Side-chain swaps in a nanobody against an archaeal Holliday junction resolvase

The target is a Holliday junction resolvase from Archaea, possibly a single domain of it, with the sequence: MVTNYERGRAFEYRVKQYLEKQGYFVVRSAGSHFPDLIAIKHGKVLAVEVKRYKPSQSVIQEVEEKAQELLRYGITPCLAYLDGDGKIRLVIL

The binder is a nanobody, numbered sequentially along its chain, and starts as: QVQLQESGGGLVQAGGSLRLSCTYSGQTIKPYAMGWFRQAPGKERETVATIRWLSGTTQYADAVKGRFTISRDNAKDTVYLEMNSLKPEDTAVYYCASLGFNPRTGKFDNWGQGTQVTVSS

Predicted starting complex, target first:
């Protein structure tokens, strides 16, 4: 049986691959809170937090608060999650 | 390249209703927010309503509160403006816009072509 840890790692890797297919160079943060991924494309830097499911309003607010610091660096904070139809959704925070 | 396509404008009698639609395409990353704006002849463009894409939180200009409703359909990447109890002063070109790149500035960075709404007395 696949563990929750293994499912979380697999989904984060799927998001990394998804972004790479769109032309981003993607680096995974080691053991940090925010962000899970940094994705870089010419003239664009994304800081991506990965959740397996669409988070609650309170969790969204927490992630948005963490993301505020990044805006002054010209970094675009994003949330990636798996919606109910199995598609990766990527939304700017 | 982000593309915004408005539809649903037209001529309507005062007291009537219209629904505007705006489809967001050209990027897989969804914006921080979408909004409806309007500009009447000889006036500056003004905010009508905005919606946060992720949370669904809305804001409205005082002049349209209780009459207009902004909503979104995530599956169709579409934002709507339901306009009820229309008045001649609602006559304007209505623009859809998205806010994505630097949301703290509040500057909407992508704009549609606009759709005319004319409310006759």

The site spans target strands bearing L46, L79, Y81 and the C-terminal stretch from L90 to I92, flanked by helices carrying Q22, I60, E64 and L71. Binder K30 forms backbone-to-backbone hydrogen bonds with that stretch. All structures and binding effects described here are computed by a model, and none is measured. Each step makes one swap in the baseline, the best design up to that point.

The first step is F101→Y in CDR3, where the phenylalanine rests against target K44. Computed binding is essentially unchanged, and the baseline keeps F101. The tyrosine only grazes target T76 and I92, and its hydroxyl appears to add nothing useful.

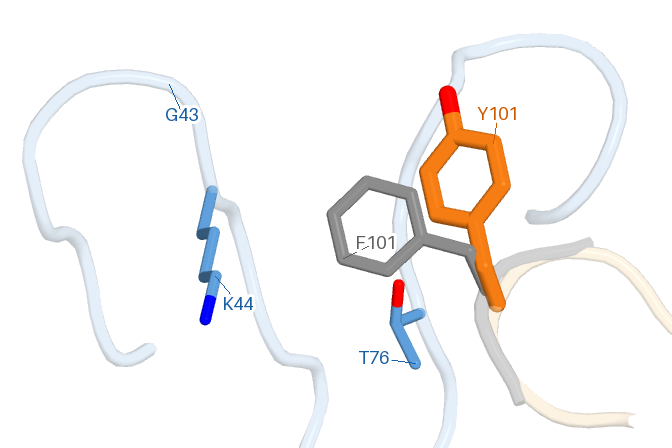
F101→Y beside target G43, K44 and T76, with the old side chain in gray, the new one in orange and target residues in blue. These views use one predicted model apiece and draw its polar contacts as dashes; the text counts only contacts that most of the models share.

In CDR1, T28→I replaces a threonine that hydrogen-bonds to target Q22. The result is a predicted gain, and I28 enters the baseline. The isoleucine lies against target Y18, Q22 and L90, while binder I29 picks up target V91. The added nonpolar contact probably outweighs the lost hydrogen bond.

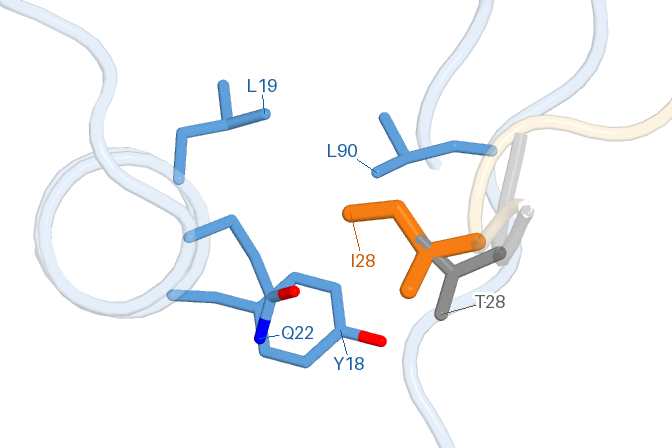
T28→I with target Y18, L19, Q22 and L90.

R52→E reverses the charge of a CDR2 residue that forms a salt bridge with target E64. The predicted loss is large, and R52 stays. The model cannot place the variant with confidence, plausibly because an attraction has become a repulsion between two carboxylates.

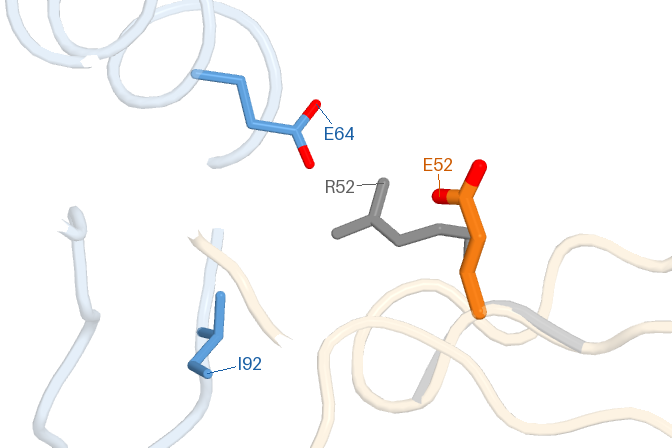
R52→E near target E64 and I92, with the variant laid onto the earlier design's pose.

Also in CDR2, L54→H alters a leucine that sits against target I60, L79, Y81 and V91 and makes a backbone hydrogen bond to target K54. The variant comes out behind in the prediction and is dropped. Histidine keeps I60 and V91, reaches L93 and hydrogen-bonds to E64, but loses L79, Y81 and the backbone bond. A polar ring seems a poor substitute on this hydrophobic patch.

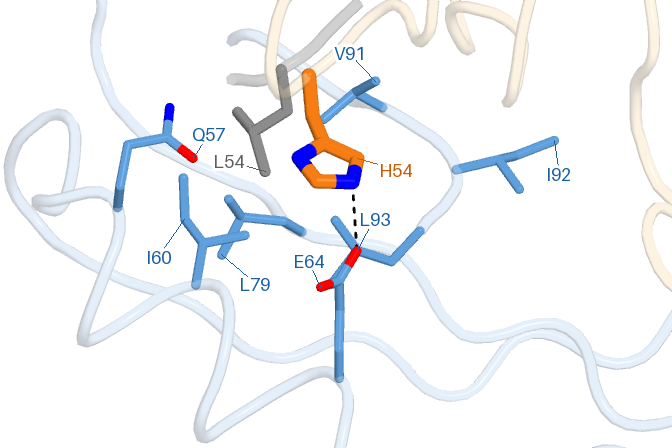
L54→H among target I60, E64, L79, V91 and L93.

Y32→M exchanges a CDR1 tyrosine lying on target I92 and L93. Computed binding goes down, so Y32 remains. Methionine touches the same two residues, and the contacts offer no clear explanation, although a flexible chain may cover them less well than a ring.

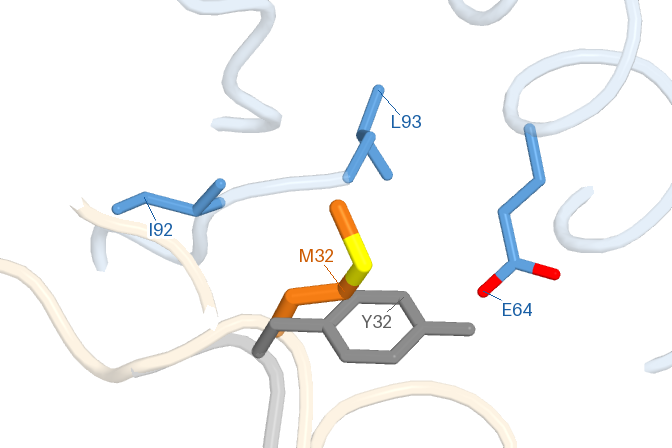
Y32→M with target E64, I92 and L93.

L54→R returns to the leucine on target I60, L79, Y81 and V91. It is predicted to be severely harmful and is discarded. No reliable binding pose emerges, probably because a long, charged side chain is costly to bury among these residues.

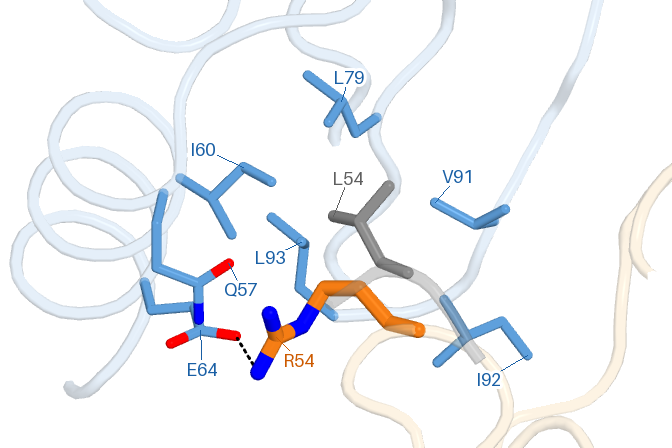
L54→R near target Q57, I60, E64, L79 and V91.

The swap P31→M concerns a CDR1 proline that only brushes target V91 and I92. It brings a predicted loss, and the proline is kept. Methionine makes no closer contact, and binder I29 loses target L46. Proline may matter by holding the loop in shape.

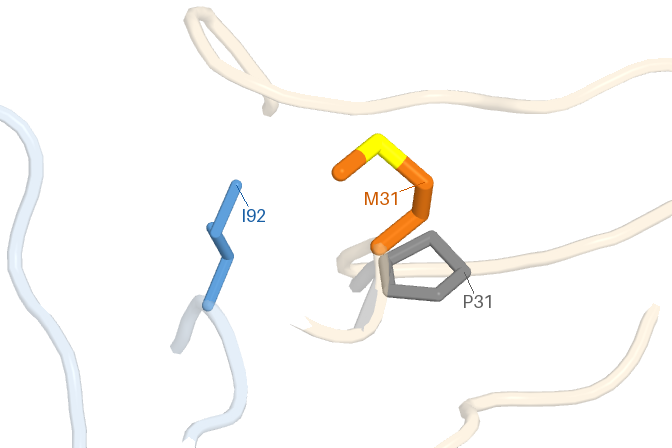
P31→M beside target I92.

R52→Y puts an aromatic ring in place of the arginine paired with target E64. This design falls behind the baseline in the prediction and is set aside. Tyrosine finds no lasting contact with the target, so the salt bridge apparently goes uncompensated.

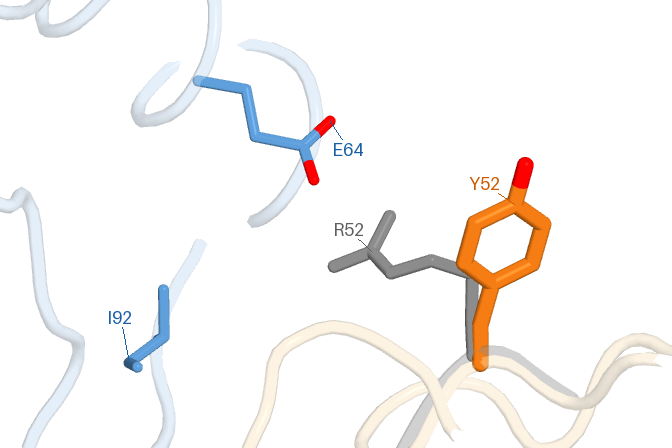
R52→Y with target E64 and I92.

With L54→M, the leucine covering target I60, L79, Y81 and V91 becomes a longer, unbranched residue. The swap is predicted to be harmless but no improvement, and L54 stays. Methionine retains all four partners and also touches target K54, P55 and L93. Hydrophobic character seems to count for more here than the exact shape.

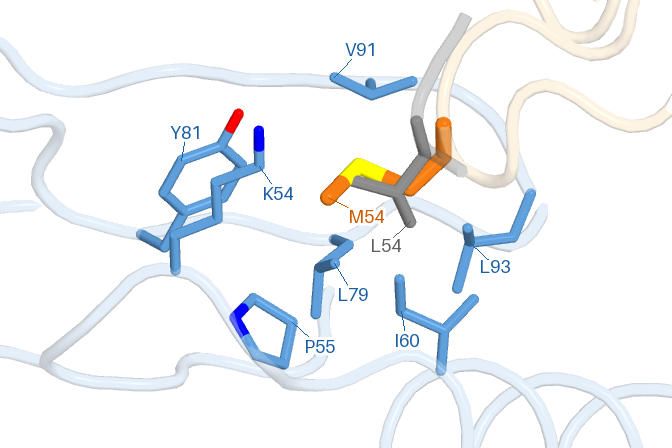
L54→M among target K54, P55, I60, L79, Y81, V91 and L93.

R52→M substitutes a long, neutral chain for the arginine that bridges to target E64. Computed binding declines, and the baseline is unchanged. Methionine has no consistent target partner. Both neutral replacements cost less than glutamate does, which points to charge as the important property.

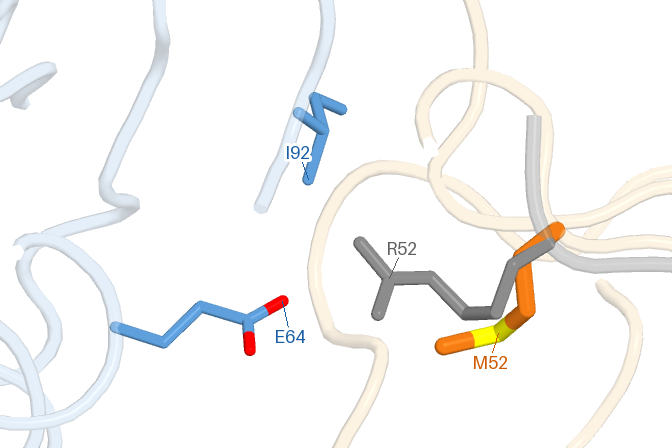
R52→M near target E64 and I92.

Y32→W enlarges the ring that rests on target I92 and L93. The variant comes out level in the prediction, leaving Y32 in place. Tryptophan keeps both contacts. Set beside the methionine result, this suggests that the position prefers an aromatic face but has no use for a larger one.

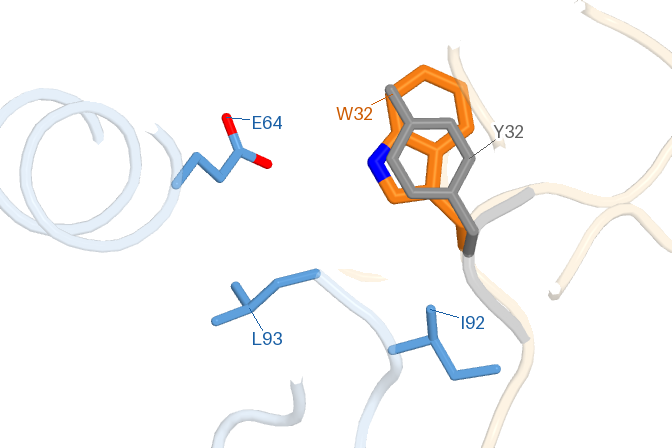
Y32→W with target E64, I92 and L93.

In CDR1, I29→R changes an isoleucine nestled against target L46, L90, V91 and I92. A large predicted loss follows, and the swap is rejected. The model finds no dependable arrangement of the complex, most likely because the charge would enter a hydrophobic pocket.

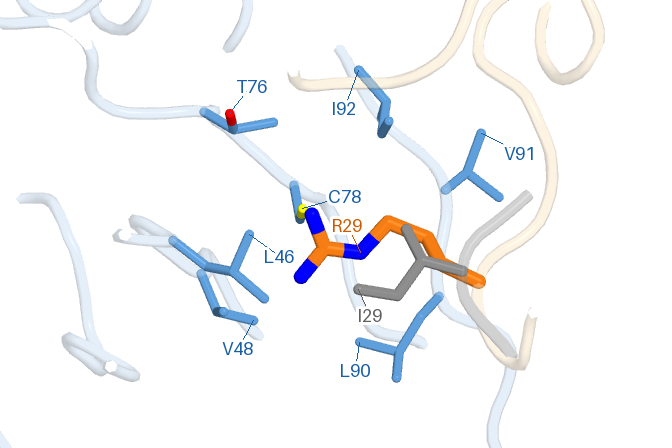
I29→R among target L46, V48, C78, L90 and I92, with the variant laid onto the earlier design's pose.

I28→G removes the side chain lying against target Y18, Q22 and L90. Computed binding goes down, and I28 is retained. Glycine scarcely reaches Y18 and L90, and binder I29 loses target L46 and V91. The isoleucine may therefore steady its neighbor as well as supply contacts of its own.

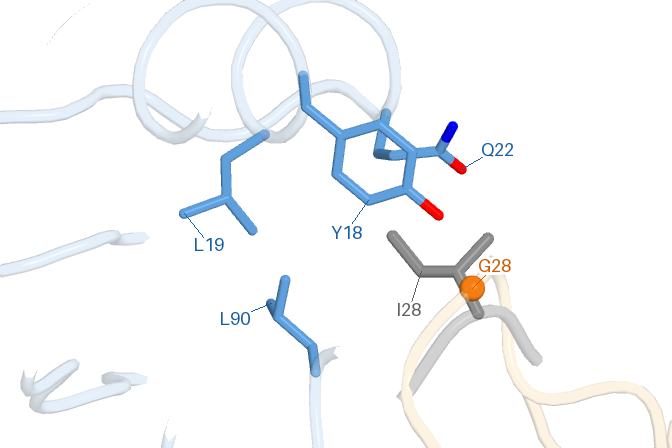
I28→G with target Y18, L19, Q22 and L90.

T57→D introduces a negative charge in CDR2, where the binder's threonine just grazes target Q57. There is neither a predicted gain nor a loss, so T57 stays. Aspartate is equally peripheral, which probably explains the indifference.

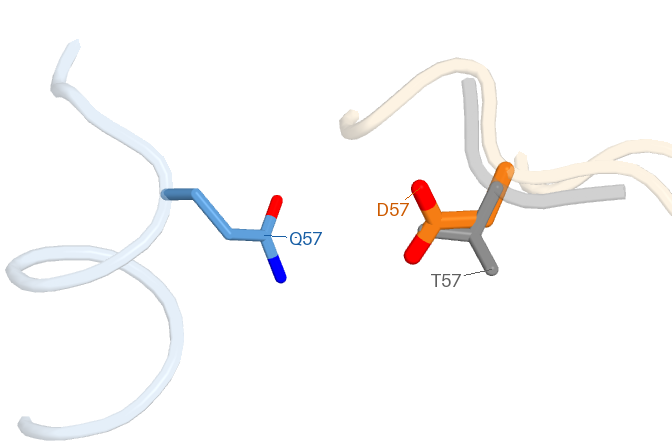
Binder T57→D beside target Q57.

I29→F places an aromatic ring where isoleucine meets target L46, L90, V91 and I92. The variant comes out ahead in the prediction and becomes the baseline. Phenylalanine gives up V91 but adds target L19, Y24, V48 and C78, apparently filling a pocket that isoleucine only partly occupies. Binder F101 gains target L46 and I92, whereas binder I28 loses target Y18 and binder L54 loses its backbone hydrogen bond.

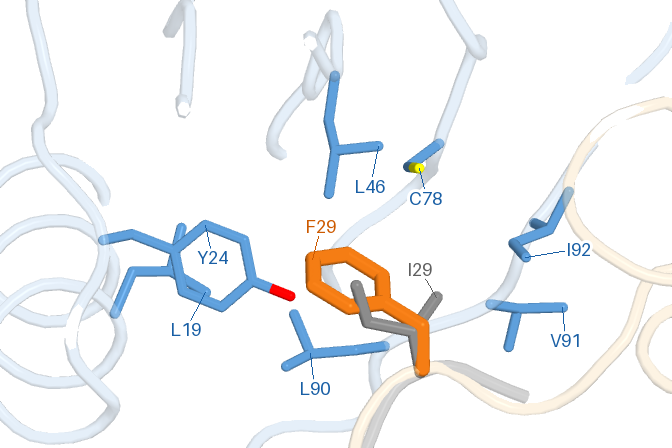
I29→F among target L19, Y24, L46, C78, L90 and I92.

L54→R is now tested alongside F29, with the leucine still on target I60, L79, Y81 and V91. Computed binding drops sharply, and L54 is kept. Once more there is no trustworthy pose, so the fuller packing at position 29 does not seem to offset a charge on this patch.

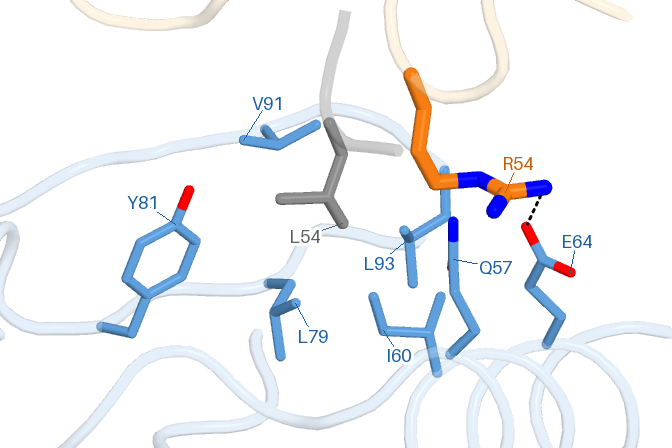
L54→R in the F29 design, near target I60, E64, L79, Y81 and V91.

F101→Y is also revisited, now that the phenylalanine contacts target K44, L46, T76 and I92 and forms a backbone hydrogen bond to T76. It is predicted to be neutral and is not adopted. Tyrosine preserves the hydrogen bond and the packing against K44 and I92, so either ring appears adequate.

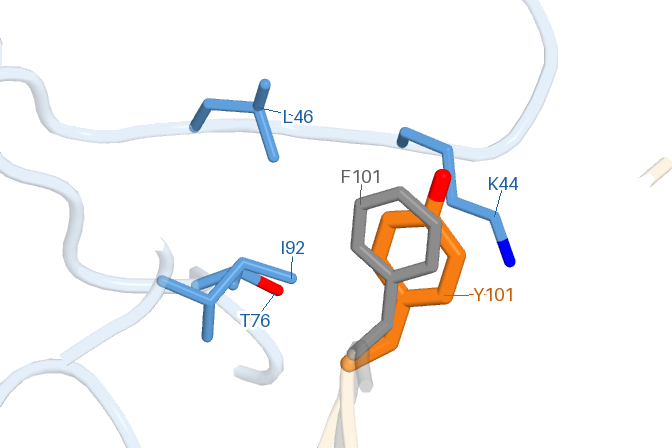
F101→Y in the F29 design, with target K44, L46, T76 and I92.

S55→T adds a methyl group to a CDR2 serine that, in the current baseline, makes only glancing contact with target Q57. The swap is predicted to be helpful, and T55 joins the baseline. Threonine settles against Q57, and this closer fit is the likely benefit, although binder F29 loses target I92.

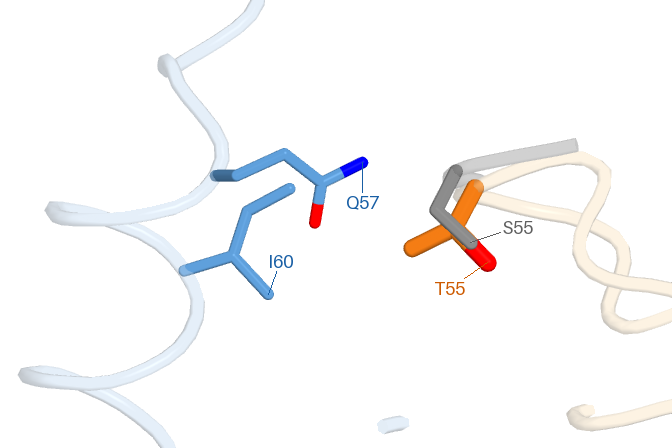
S55→T beside target Q57 and I60.

The best design overall carries T28→I/I29→F/S55→T. It comes out far ahead of the starting nanobody in the prediction, with a confidently modelled interface, and its sequence is: QVQLQESGGGLVQAGGSLRLSCTYSGQIFKPYAMGWFRQAPGKERETVATIRWLTGTTQYADAVKGRFTISRDNAKDTVYLEMNSLKPEDTAVYYCASLGFNPRTGKFDNWGQGTQVTVSS

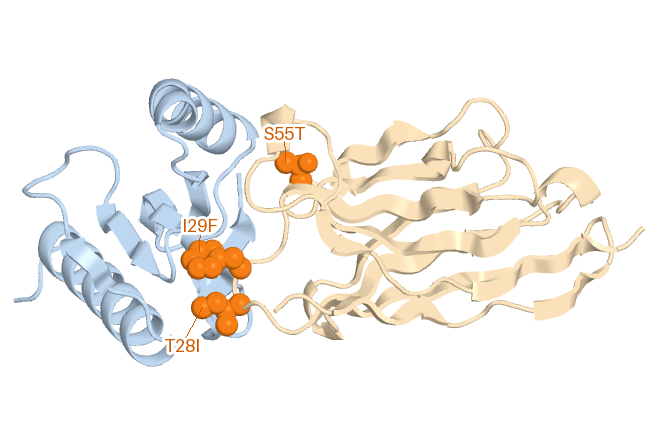
The final complex, with the target in pale blue, the binder in pale orange and the side chains that differ from the start as orange spheres.

For this target, the predictions favor two hydrophobic anchors and one salt bridge. Binder position 29 does best with phenylalanine in the pocket lined by target L19, Y24, L46, V48, C78 and L90. Position 54 suits leucine or methionine against target I60, L79, Y81 and V91, and position 52 needs arginine, among the residues tried, to pair with target E64. Around these, the preferences are isoleucine at 28, proline at 31, an aromatic ring at 32 and threonine at 55. Position 101 accepts phenylalanine or tyrosine, and position 57 tolerates aspartate. The backbone pairing of binder K30 with target L90 and I92 persists in the final design, though that residue is never varied.

The largest predicted losses come from arginine at either anchor and from glutamate facing target E64. Histidine at 54, a neutral residue at 52, glycine at 28 and methionine at 31 or 32 are also predicted to weaken binding and are best avoided.